# Refining a nanobody against an OmpR/PhoB-type domain

The target was an OmpR/PhoB-type domain-containing protein from Paenibacillus, possibly represented here by a single domain. Its site centred on a helix with exposed hydrophobic side chains and the loop that follows it.

Target sequence: MSENIKNVTFLRDHCYVDFDRAIFVNHDLPCALSRIETSLLTCLVSKLGHIVTYGELIIFVTEPITPNELHVHMSRIRKKIEDKSTSNNLISVRGVGYILIST

Starting nanobody (VHH, 121 residues): EVQLVESGGGLVQPGGSLRLSCAASGFTFSSAIMAWYRQAPGKGRELVAGINPNGIIYYADSVKGRFTISRDNAKNTLYLQMNSLRPEDTAVYYCAAWIRVSGGGILSEHWGQGTLVTVSS

Residues are numbered sequentially along each chain, not by an antibody scheme. All structures and outcomes were computed, and no binding was measured.

In the starting model, binder residues I33, L47, Y58 and W98 lay against the target helix, together covering G55, E56, I59 and F60, while binder Y37 hydrogen-bonded to target E56. From CDR2, N52 and N54 bonded to the backbone of the target loop, and I56 rested on target P64. Each variant was built on the best design so far, called the parent, and compared with it.

## 1. I33->R and N54->D

Engineered into the parent, I33->R and N54->D were predicted to loosen binding. In CDR1, I33 had packed against target I59 and F60, and in CDR2, N54 had bonded to the backbone of target T62. The variant could not be placed reliably, so its contacts were unknown. Arginine brings charge to a nonpolar patch and aspartate lacks asparagine's hydrogen-bond donor, so either could have been responsible. Neither was kept.

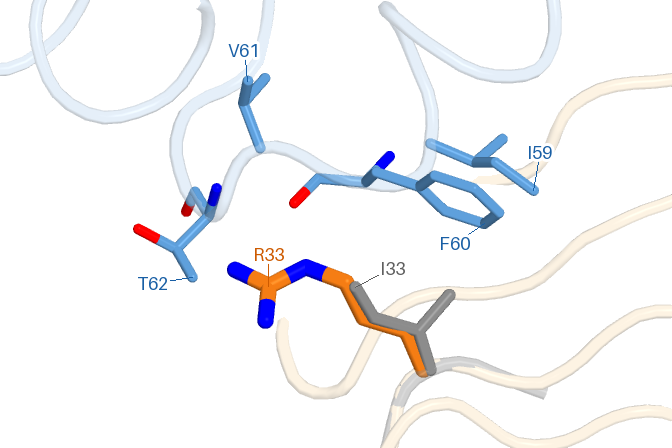
I33->R overlaid on the parent's pose, with the old side chain gray, the new one orange, and target I59, F60, V61 and T62 blue. Throughout, dashed lines are the polar contacts of just the one model drawn; some don't hold up in repeat predictions, and the text doesn't count them.

## 2. G50->Y

The computed outcome of G50->Y was a less stable complex. This CDR2 glycine had only grazed target I59, and with tyrosine no dependable binding arrangement emerged. A light contact need not imply an empty cavity, and the ring may have had no room. Glycine stayed.

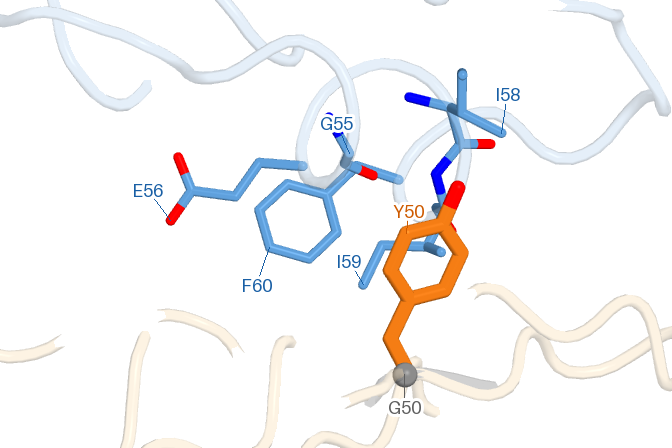
G50->Y superimposed on the parent's pose beside target G55, E56, I59 and F60.

## 3. G50->F and Y58->N

Incorporating G50->F and Y58->N reduced predicted affinity. The pair put a ring at binder position 50, next to target I59, and removed the one that had covered target G55 and I59. The variant's placement was uncertain, and crowding could not be distinguished from lost packing. Both replacements were dropped.

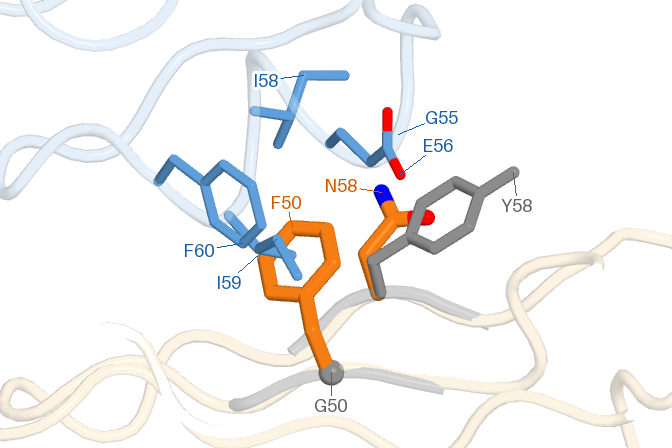
G50->F and Y58->N overlaid on the parent's pose near target G55, E56, I59 and F60.

## 4. N52->L

The N52->L form of the binder was predicted to grip the target less tightly. The amide of binder N52 had hydrogen-bonded to the backbone of target V61. Leucine is similar in size, but its side chain cannot form that bond, a plausible cause of the loss, although the new contacts were unresolved. Asparagine was retained.

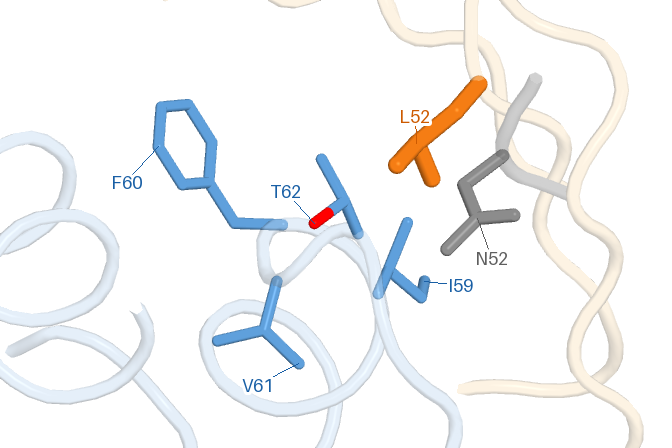
N52->L beside target I59, F60, V61 and T62.

## 5. I56->N and Y58->F

Introduced together, I56->N and Y58->F loosened modelled binding. Binder I56 had offered a nonpolar surface to target P64, which asparagine would be expected to match poorly. Phenylalanine preserved the ring that had met target G55 and I59 but removed its hydroxyl. No trustworthy structure resulted, neither replacement could be singled out, and the parent stood.

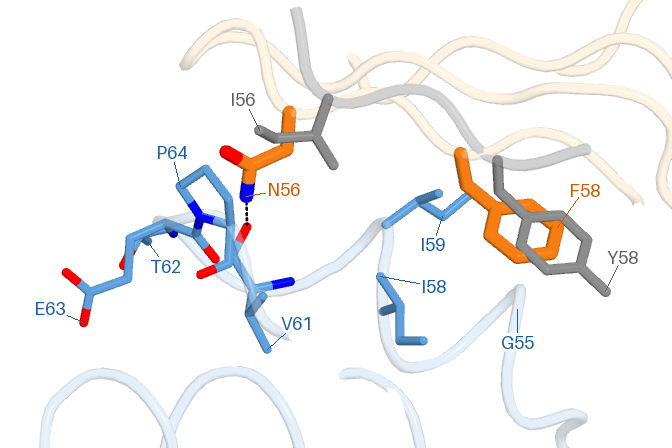
I56->N and Y58->F with target G55, I58, I59 and P64.

## 6. G50->I

The predicted result of G50->I was a destabilized complex. The faint contact with target I59 gave way to an uncertain placement, and the variant was discarded. Aliphatic and aromatic replacements of binder G50 had now both fared worse, suggesting that bulk was the difficulty or that the backbone needed glycine.

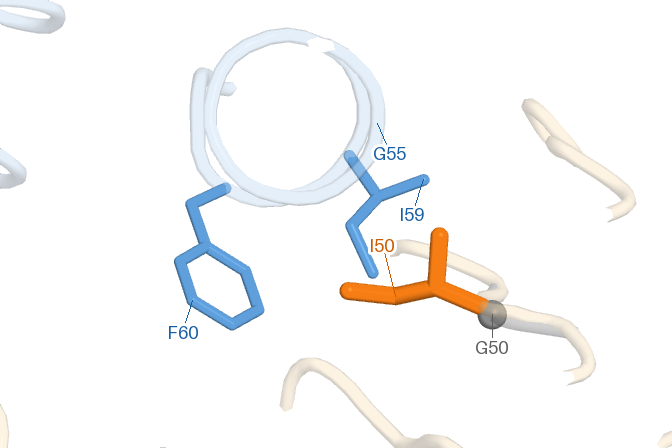
G50->I laid onto the parent's pose near target G55, I59 and F60.

## 7. Y58->S and L107->M

Incorporating Y58->S and L107->M left predicted affinity about the same. Binder S58 lost the contact with target I59 but stayed against G55 and bonded to its backbone. In CDR3, L107 had only brushed target S46, whereas M107 packed against T42 and F60. Binder Y37 also gained a hydrogen bond to target K47 and packing against E56. Gains may have offset losses, and the parent was retained.

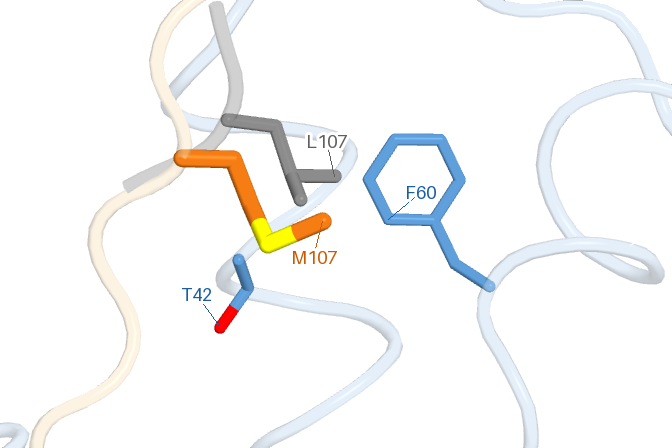
L107->M beside target T42 and F60.

## 8. W98->F and E109->D

The form carrying W98->F and E109->D gripped the target about as tightly in the model. The smaller ring at binder position 98 still met target F60. Binder E109 had scarcely reached target K47, and the shorter aspartate made no consistent contact, so little appeared to be lost. Neither replacement was carried forward.

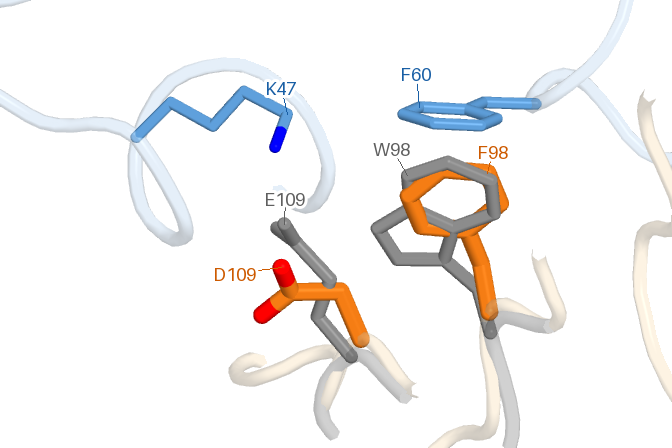
W98->F and E109->D with target K47 and F60.

## 9. I56->F and G104->S

Built into the parent, I56->F and G104->S tightened predicted binding. Binder F56 kept the contact with target P64 and also reached I58 and I59, spanning loop and helix. Binder S104, like the glycine, only skimmed target N7, but its neighbour G105 gained a backbone hydrogen bond to that residue. Binder Y37 added packing against target E56. Wider hydrophobic coverage or a better-seated CDR3 could explain the gain. This variant became the parent.

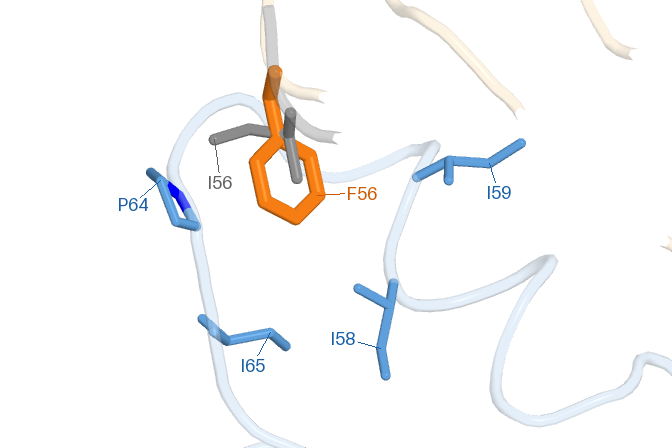
I56->F among target I58, I59, P64 and I65.

## 10. F29->I and F56->V

The computed outcome of F29->I and F56->V was a greatly destabilized complex, with no reliable placement. Valine was probably too short to span target I58, I59 and P64 as binder F56 had. Binder F29 had made no steady target contact, but this residue commonly supports the CDR1 fold, so an indirect effect was also possible. Both were rejected.

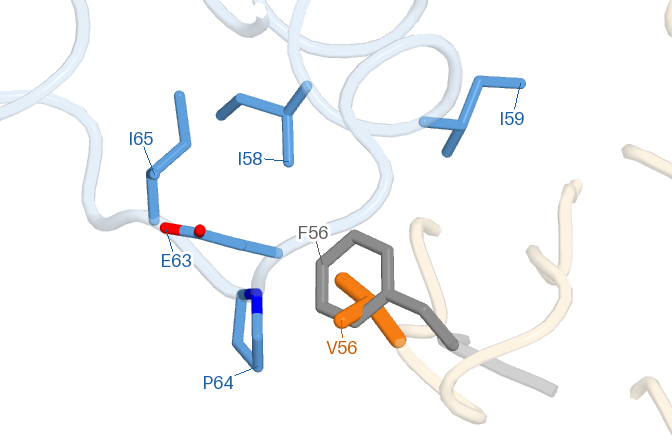
F56->V near target I58, I59, E63 and P64.

## 11. N52->F and F56->V

Incorporating N52->F and F56->V sharply reduced expected affinity. In this parent, binder N52 bonded to the backbone of target I59 and V61, which a phenyl ring cannot do. Valine again shortened the side chain facing target P64. The new contacts were undefined, and because F56->V was never tried alone, its share remained unknown. The parent was unchanged.

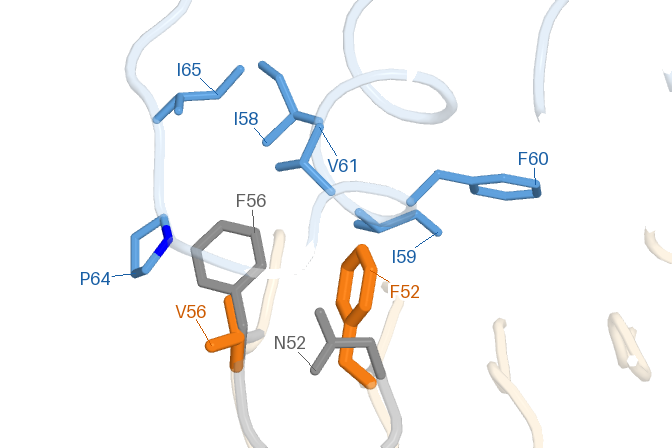
N52->F and F56->V overlaid on the parent's pose with target I58, I59, V61 and P64.

## 12. Y58->R and S104->Y

The form with Y58->R and S104->Y was predicted to grip far less tightly and could not be positioned with confidence. Arginine introduced charge where binder Y58 had covered target G55 and I59, while tyrosine added bulk to CDR3 near target N7. Either might have disturbed the fit, and neither was kept.

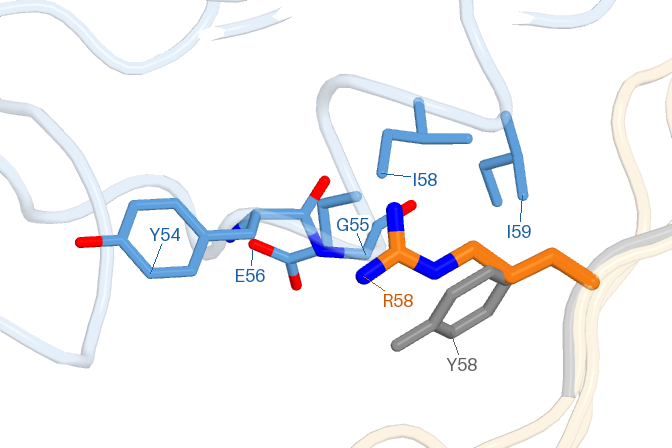
Y58->R superimposed on the parent's pose near target Y54, G55, E56 and I59.

## 13. Y58->H

Engineered into the parent alone, Y58->H greatly loosened predicted binding and was discarded. The smaller, more polar ring may have covered target G55 and I59 poorly, but no dependable structure showed this. Serine had been tolerated here alongside L107->M in the earlier parent, so size and polarity alone did not explain the result.

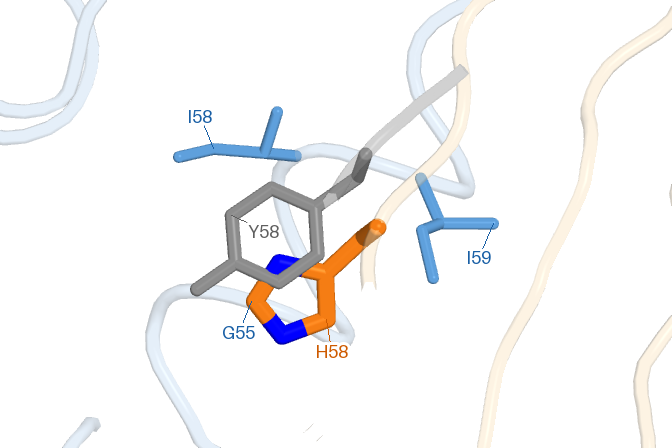
Y58->H beside target G55, I58 and I59.

## 14. G105->I

The modelled outcome of G105->I was a more stable complex. Binder G105 had contributed only a backbone hydrogen bond to target N7. Isoleucine preserved it and added packing against target N7, F19, T42 and V45. The branched side chain apparently covered a largely nonpolar surface that glycine had left unused. This variant became the parent.

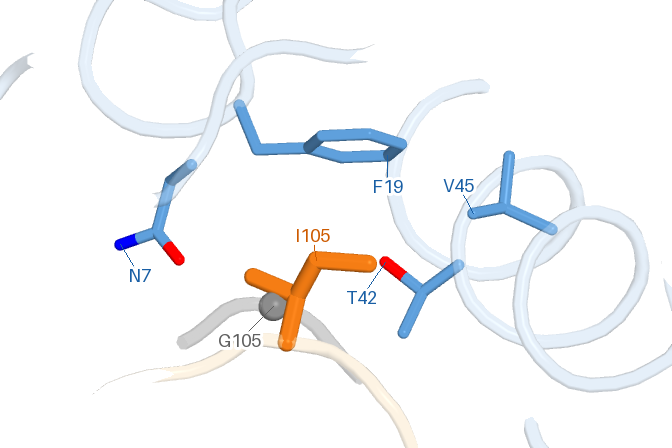
G105->I with target N7, F19, T42 and V45.

## 15. W98->F and L107->N

Incorporating W98->F and L107->N lowered predicted affinity steeply and left the binding geometry uncertain. In this parent, binder W98 lay against target K47 and F60, while binder L107 touched F60 and made a backbone hydrogen bond to target S46. The earlier tolerance of W98->F cast suspicion on placing polar asparagine against target F60, although the parent had since changed. Both replacements were dropped.

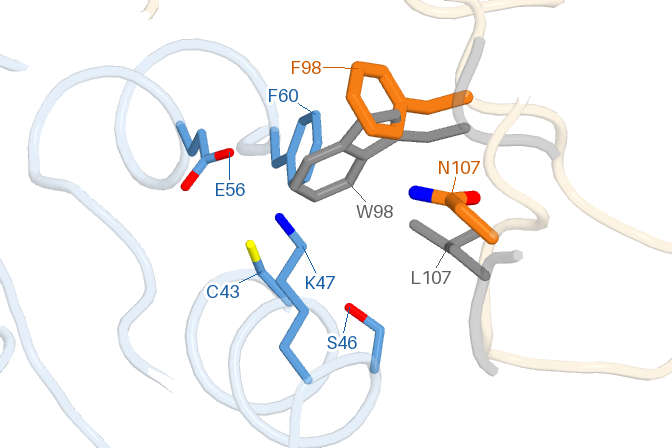
W98->F and L107->N near target S46, K47, E56 and F60.

## 16. I105->L

The I105->L form was computed to hold the target less tightly. Leucine kept the backbone bond to target N7 and the contact with F19, but lost the packing against N7, T42 and V45. Because the two side chains are isomers, shape was the likely cause, with isoleucine's branch near the backbone fitting this surface better. Isoleucine stayed.

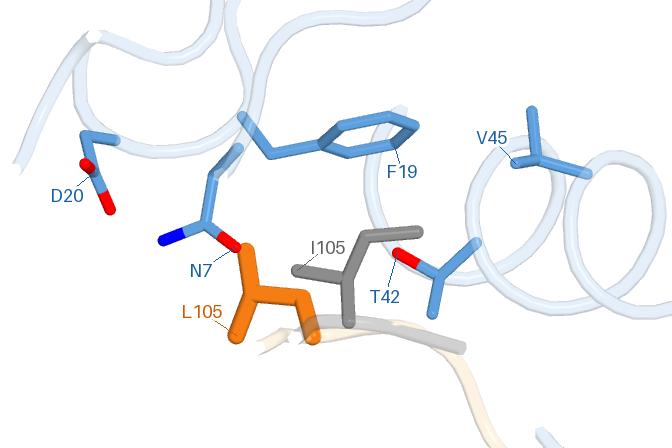
I105->L among target N7, F19, T42 and V45.

## 17. F56->I and L107->W

Introduced into the parent, F56->I and L107->W tightened predicted binding. Restored to isoleucine, binder position 56 gave up target I58 and I59 and lay along T62, E63 and P64. Binder W107 kept leucine's backbone bond to target S46 and its packing against F60. The broad indole may have suited that aromatic neighbour better, but the contacts did not establish which replacement helped. Both passed into the new parent.

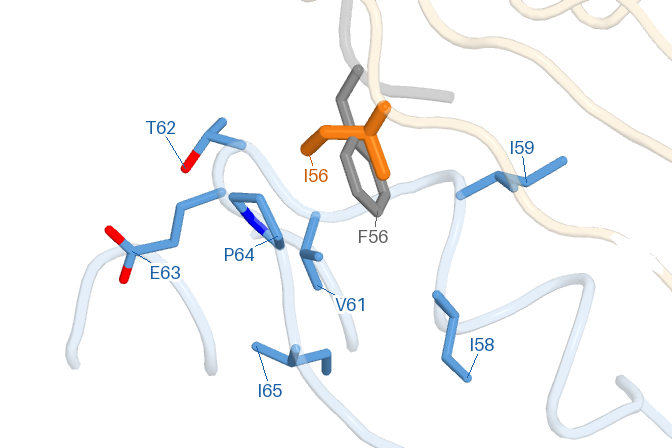
F56->I beside target I58, I59, T62, E63 and P64.

## 18. I33->L and I106->T

The predicted outcome of I33->L and I106->T was a much less stable complex. Binder L33 still met target F60 but lost I59. Binder I106 had packed against target V45 and S46, whereas the smaller, more polar threonine made no lasting contact. Either loss of packing could have mattered, and the parent was retained.

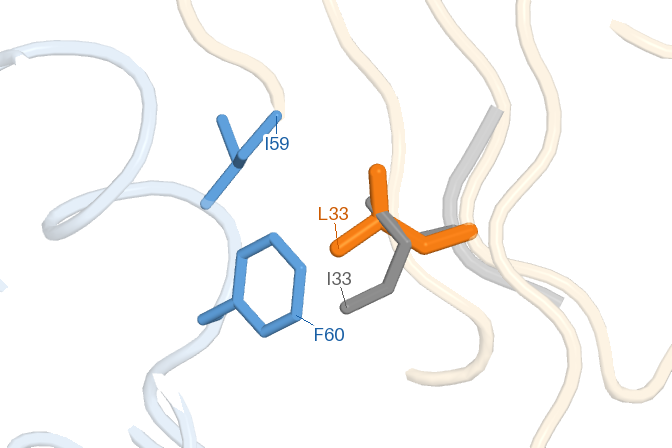
I33->L with target I59 and F60.

## The final design

Variant 17 was the best overall. It differed from the start by G104->S, G105->I and L107->W, position 56 having returned to isoleucine. It was predicted to bind far better than the starting nanobody, with moderate confidence in the modelled interface.

Final sequence: EVQLVESGGGLVQPGGSLRLSCAASGFTFSSAIMAWYRQAPGKGRELVAGINPNGIIYYADSVKGRFTISRDNAKNTLYLQMNSLRPEDTAVYYCAAWIRVSGSIIWSEHWGQGTLVTVSS

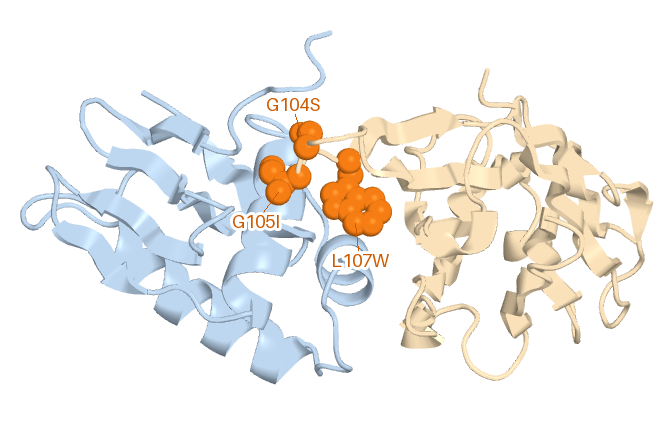
The final complex, with the target pale blue, the binder pale orange, and side chains that differ from the start as orange spheres.

## What the target wanted from a binder

The predictions favored nonpolar cover for target I59 and F60, supplied by binder I33 and the aromatic Y58, W98 and W107. They also favored extending CDR3 packing, with I105 against target N7, F19 and T42, and I106 against target V45 and S46. The clearest evidence concerned position 105, where isoleucine outperformed both glycine and leucine.

Along the target loop, the favored designs used binder N52 and N54 to hydrogen-bond to the backbone, with isoleucine or phenylalanine at position 56 against target P64. Framework Y37 and L47 met target E56, and binder E109 formed a salt bridge with target K47, though none of these was probed alone.

The predictions argued against bulk at binder position 50, leucine at 52 and histidine at 58. Less certainly, because the replacements came in pairs, they also argued against charge at 33, 54 or 58, and against smaller or more polar side chains at 56, 106 and 107.